# Side-chain edits in a minibinder for a POT1/Cdc13 domain protein

A methionine ringed by leucines marks a hydrophobic, helical surface of the target, the telomeric single-stranded DNA binding POT1/Cdc13 domain-containing protein of Drosophilinae. The starting design, a 63-residue minibinder, meets this surface with two helices joined by a loop.

Target sequence: MDEDEQDKERDLEDVLDNFFIRKPNQSNANNANKNFSNVGPTIHKAIPLTLRDISRSRPDADRSNVFITKNWHFQTCVAYAFVAGRCVPNKTFYKYIIDDGTDSMELSIYANIAKHRQIISLYNEATVLSGVSGTEEDKKLSGSMSRLLLEAKESIDASAIAPGMNLMLEGRPNMFRGKVGFEAFSFCLDNDRSRKMEIAFNDHLLDWYKNNMAKEN

Starting binder sequence: SKKRRKLLTKVYRLIQEILKLMRYIMRIQRKYGGDLSPNEEDLETLKEAQEKLEEELADEDDD

The methionine is target Met145, which touches binder Leu14, Ile15 and Ile18 from the first helix and Leu46 from the second. All structures are predicted, and each effect reflects a computed assessment of the interface, not a measurement.

## Tyr24→Glu and Thr45→Val

With Tyr24→Glu and Thr45→Val, the modelled interface improves, and both edits are carried forward. On the first helix, Tyr24 lies against target Glu13 and Lys115, whereas glutamate forms a salt bridge with that lysine. On the second, valine keeps threonine's contacts with target Lys140, Leu141 and Ser144 while replacing a hydroxyl with a methyl group. The binder also shifts, so neither edit can be credited alone.

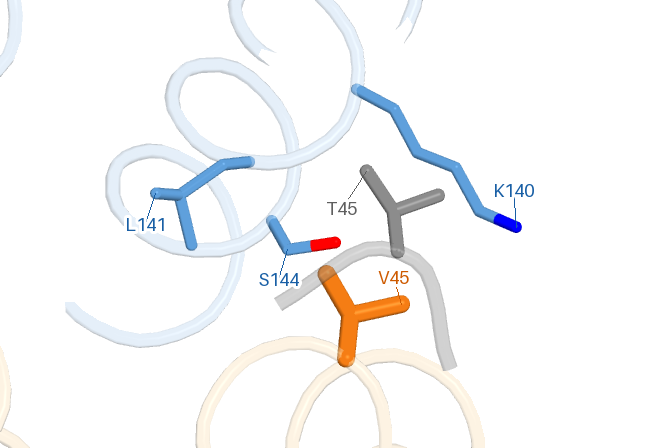
Thr45→Val beside target Lys140, Leu141 and Ser144, with the old side chain gray, the new one orange and target residues blue. Only one of the repeated predictions is pictured each time, with dashes for its possible hydrogen bonds; some don't hold up in repeat predictions, and the text doesn't count them.

## Tyr32→Ser

Tyr32→Ser is disfavored by the calculation and is discarded. In the best design so far, this tyrosine at the end of the first helix sits among target Val78, Met168, Ala200, Phe201 and His204, hydrogen bonding to the histidine. Serine only grazes target Met168 and Met197, and the binder moves. It is probably too small to fill this largely hydrophobic pocket.

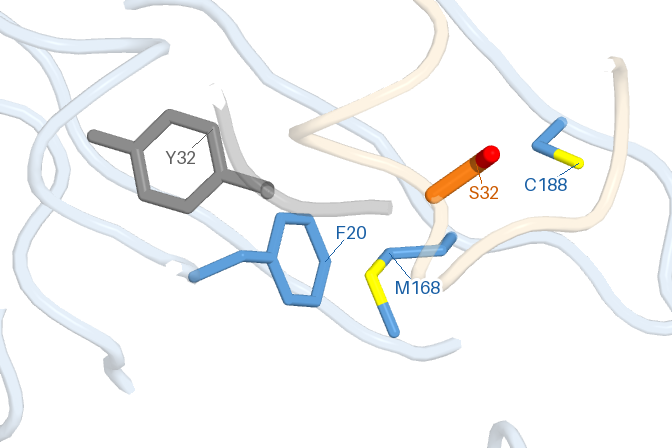
Tyr32→Ser near target Phe20, Met168 and Cys188, with the old binder superposed on the new pose.

## Glu17→Tyr, Ile25→Asn and Asp42→Val

The mutant combining Glu17→Tyr, Ile25→Asn and Asp42→Val is predicted to weaken binding greatly and is dropped. Beforehand, binder Glu17 touches target Leu122, Ile25 touches target Ala152, and Asp42 makes a hydrogen bond to target Ser144 and a salt bridge to Arg147. Valine can supply neither polar interaction, but the mutant cannot be placed reliably, so the cause remains uncertain.

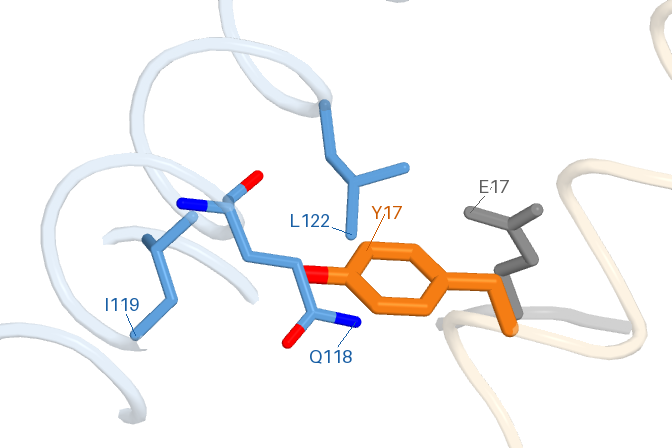
Glu17→Tyr near target Gln118, Ile119 and Leu122, with the mutant superposed on the earlier pose.

## Lys31→Arg

The calculation favors Lys31→Arg, which is retained. Late in the first helix, lysine only brushes target Ala46 and His204, whereas arginine donates a hydrogen bond to the Ala46 backbone. Its longer reach and broad guanidinium group plausibly make that bond easier to form. Binder Asn39 also gains contact with target Leu148.

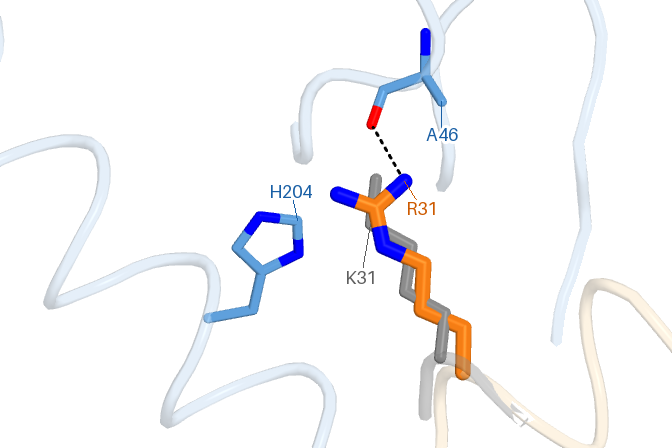
Lys31→Arg with target Ala46 and His204.

## Val11→Ile

Val11→Ile leaves the modelled interface essentially unchanged, so valine stays. Both residues rest against target Leu129 from the first helix, and the added carbon finds no new partner.

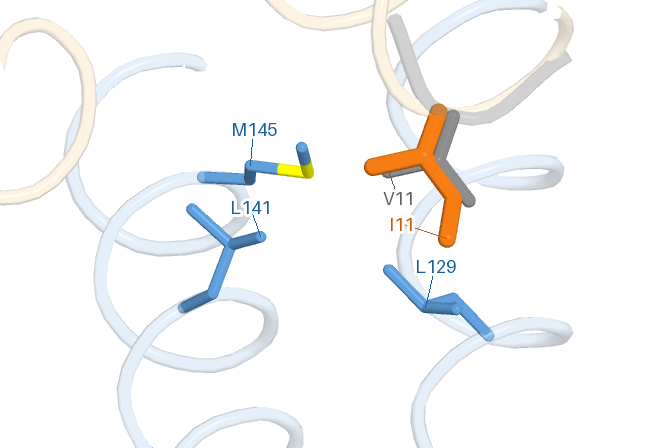
Val11→Ile with target Leu129, Leu141 and Met145.

## Ile25→Tyr

Ile25→Tyr is neither favored nor disfavored by the calculation and is not adopted. Isoleucine makes nonpolar contact with target Ala152 and Ile156, while tyrosine lies against target Ser155 and hydrogen bonds to Glu151. The two sets of interactions appear to be of similar value.

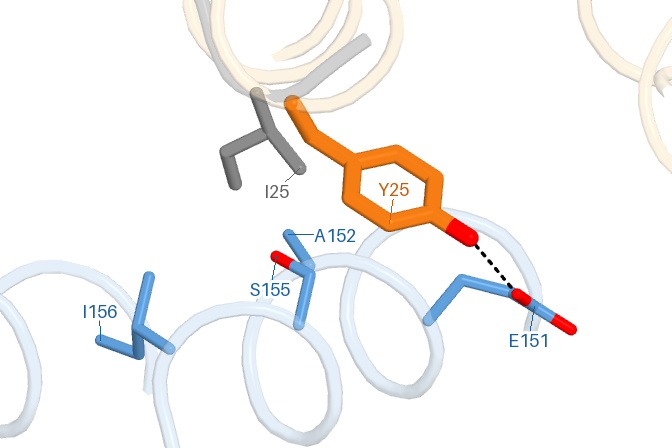
Ile25→Tyr among target Glu151, Ala152, Ser155 and Ile156.

## Glu17→Ile and Arg27→Asn

With Glu17→Ile and Arg27→Asn, the modelled interface deteriorates sharply, and neither edit is kept. Isoleucine preserves the contact with target Leu122 and adds Leu16, while asparagine gives up a marginal contact with target Glu170. These local changes hardly explain so large an effect. Losses elsewhere may matter more, including the salt bridges from binder Arg13 to target Glu125 and from binder Glu24 to target Lys115.

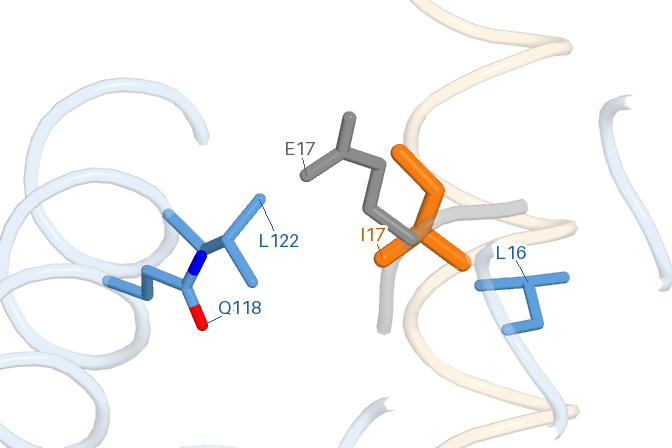
Glu17→Ile with target Leu16, Gln118 and Leu122.

## Arg31→Met and Asn39→Asp

Predicted binding is about the same after Arg31→Met and Asn39→Asp, so the best design so far stands. Methionine loses the hydrogen bond to the target Ala46 backbone. In the loop, aspartate still touches target Leu148 but brings a negative charge near target Glu151. Both changes look unfavorable, and the contacts do not explain the neutral result.

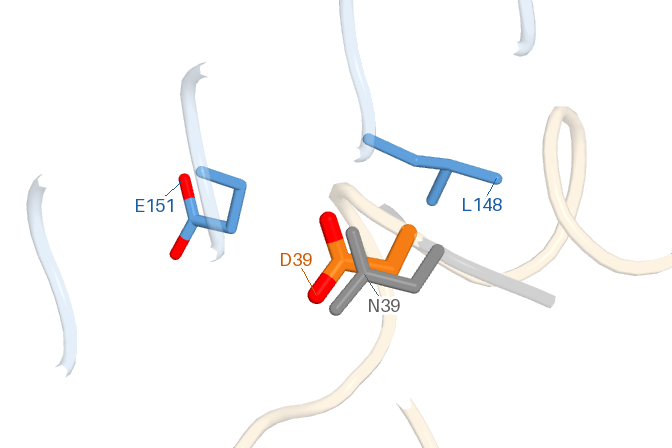
Asn39→Asp beside target Leu148 and Glu151.

## Ile15→Val, Ile28→Leu and Arg30→Ile

Together, Ile15→Val, Ile28→Leu and Arg30→Ile are predicted to strengthen binding, and all three first-helix edits are carried forward. Valine keeps the contacts with target Leu141 and Met145. Leucine retains target Met168, Leu169, Glu170 and Cys188 and extends across the strands to Ser186 and Phe187. Binder Arg30 has no stable partner, whereas isoleucine meets target Leu16, Phe19 and Phe20. Covering that hydrophobic patch is a plausible source of the gain, although no edit is tested alone.

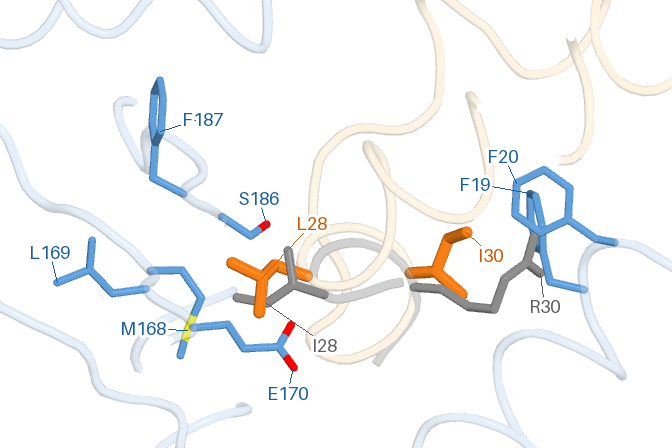
Ile28→Leu and Arg30→Ile with target Phe19, Phe20, Met168, Leu169, Glu170, Ser186 and Phe187.

## Val15→Leu

The modelled interface deteriorates with Val15→Leu, and valine remains. Leucine keeps target Met145 but loses Leu141, which both valine and the original isoleucine reach, suggesting that a β-branched side chain fits better here. Binder Leu14 and Met22 also separate from target Leu129 and Phe20, respectively.

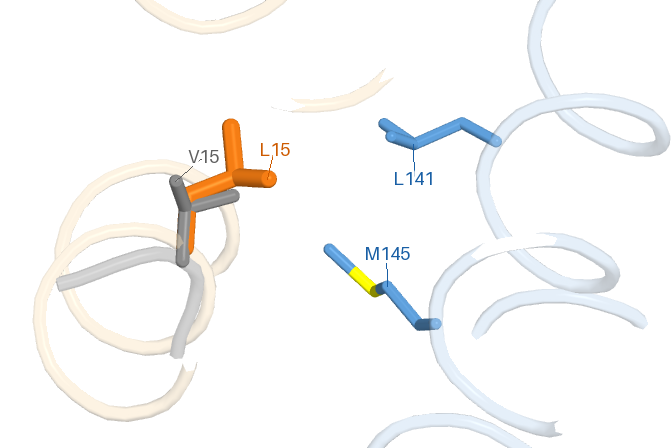
Val15→Leu beside target Leu141 and Met145.

## Ile30→Asn, Gly33→Met and Asp42→Tyr

The mutant carrying Ile30→Asn, Gly33→Met and Asp42→Tyr is disfavored by the calculation and set aside. Polar asparagine leaves the patch formed by target Leu16, Phe19 and Phe20. Tyrosine stays against target Ser144, Arg147 and Leu148 but lacks aspartate's hydrogen bond and salt bridge. Methionine brings the loop into fuller contact with target Lys196 and Met197, apparently without offsetting those losses.

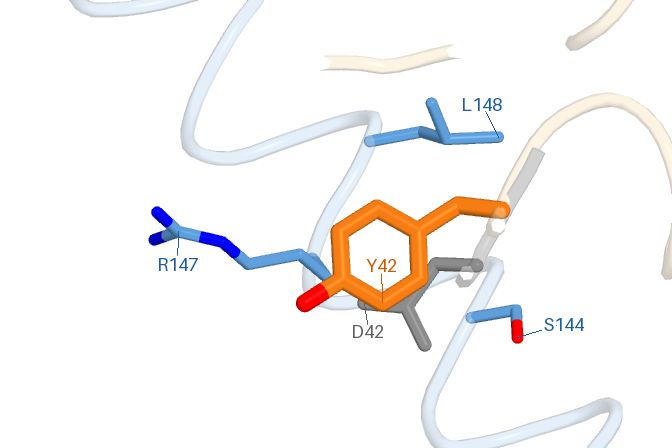
Asp42→Tyr with target Ser144, Arg147 and Leu148.

## Val15→Phe, Tyr32→Trp and Pro38→His

Combining Val15→Phe, Tyr32→Trp and Pro38→His is predicted to weaken binding markedly, so none is retained. Phenylalanine still meets target Leu141 and Met145. Tryptophan stays in the tyrosine pocket and reaches target Pro48, but loses Met197, Ala200 and the hydrogen bond to His204. Histidine gives up proline's contact with target Glu151 and may loosen the loop. Added bulk may fit poorly at positions 15 and 32, but the contributions cannot be separated.

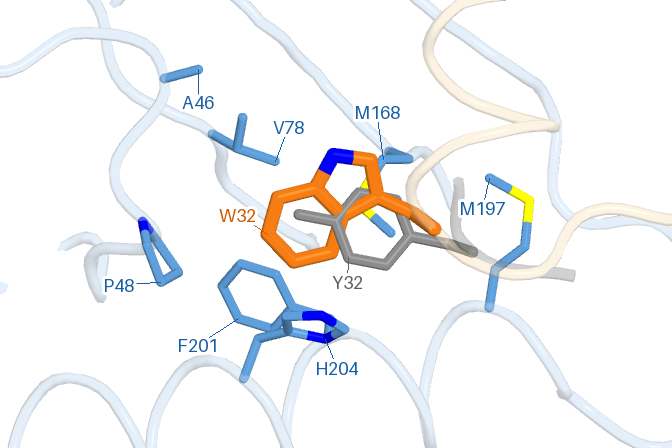
Tyr32→Trp among target Ala46, Pro48, Val78, Met168, Met197, Phe201 and His204.

## Leu43→Glu

The calculation disfavors Leu43→Glu, and leucine is kept. From the second helix, leucine spans target Phe19, Phe20 and Leu148, whereas glutamate holds only Leu148. A carboxylate is costly to bury against aromatic rings, which probably outweighs the hydrogen bonds that the binder loop gains to target Glu151.

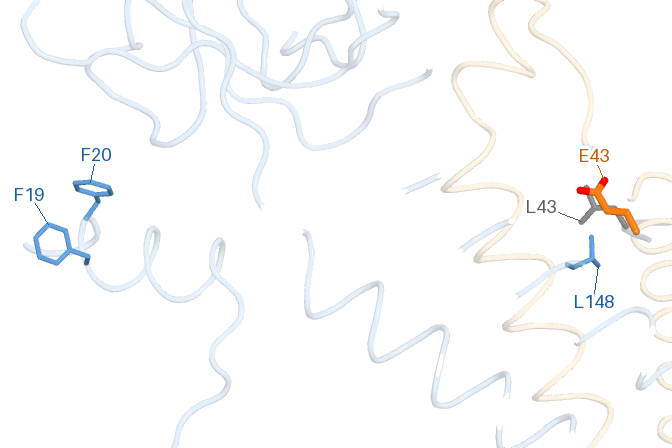
Leu43→Glu with target Phe19, Phe20 and Leu148.

## Leu21→Asp and Leu46→Phe

After Leu21→Asp and Leu46→Phe, the modelled interface deteriorates greatly, and the mutant is discarded. Aspartate trades leucine's nonpolar contacts with target Lys115 and Ile119 for a salt bridge to the lysine. Phenylalanine keeps target Met145 and Leu148 and gains Phe19, but loses Leu141 and Ser144. The binder shifts, drawing its Leu14 away from target Glu125 and Ala126. The new charge, the larger ring or both may disturb the hydrophobic center.

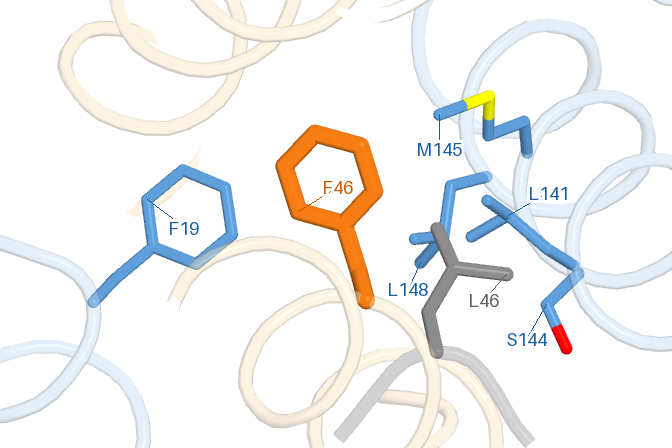
Leu46→Phe among target Phe19, Leu141, Ser144, Met145 and Leu148.

## Leu21→Gly and Arg23→Gln

Leu21→Gly with Arg23→Gln is predicted to weaken binding and is not kept. Glycine loses target Lys115 and Ile119 and may destabilize the first helix. Arginine forms salt bridges with target Glu13 and Asp17, hydrogen bonds to the Glu13 backbone and lies along Leu16 and Phe20. Neutral glutamine retains only Phe20. Either edit could account for the decline.

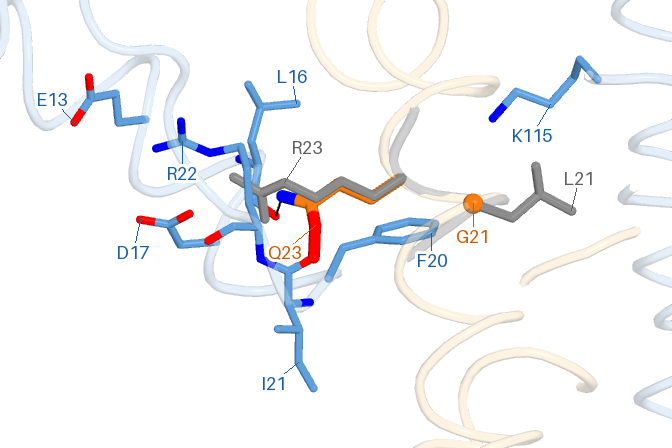
Arg23→Gln and Leu21→Gly near target Glu13, Leu16, Asp17, Phe20 and Lys115.

## The final design and what the predictions favor

The best design overall carries Ile15→Val, Tyr24→Glu, Ile28→Leu, Arg30→Ile, Lys31→Arg and Thr45→Val. The calculation strongly favors it over the start, and its interface is predicted with confidence.

Final binder sequence: SKKRRKLLTKVYRLVQEILKLMREIMRLQIRYGGDLSPNEEDLEVLKEAQEKLEEELADEDDD

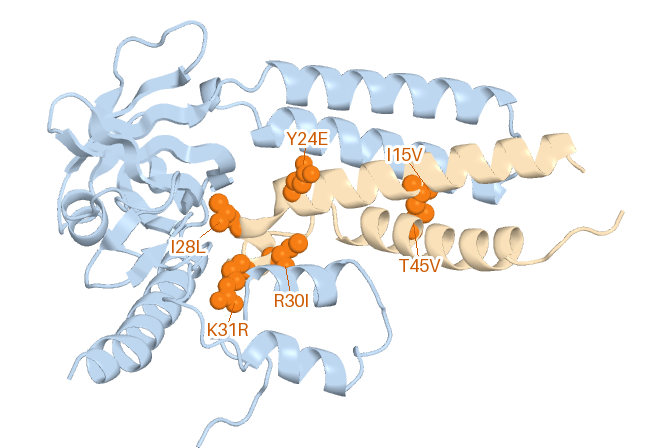
The final complex, with the target pale blue, the binder pale orange and side chains that differ from the start as orange spheres.

The predictions favor an aliphatic center, in which binder Leu14, Val15, Ile18 and Leu46 surround target Met145 and Leu21 covers target Ile119. Binder Ile30 and Leu43 supply hydrophobic surface for target Phe19 and Phe20, and binder Leu28 covers the strands around target Met168. At position 32, tyrosine offers both a ring for the pocket and a hydrogen bond to target His204.

Around this center, the favored design pairs charges: binder Arg23 with target Glu13 and Asp17, binder Glu24 with target Lys115, and binder Asp42 with target Arg147. Arginine is preferred to lysine at position 31, although the mutant containing methionine there fares about as well. Position 11 tolerates isoleucine, and position 25 tolerates tyrosine.

Single edits argue against serine at position 32, leucine at 15 and glutamate at 43. Less directly, the combined mutants suggest avoiding aromatic bulk at 15 and 46, small or polar residues at 21 and 30, and loss of charge at 23 and 42.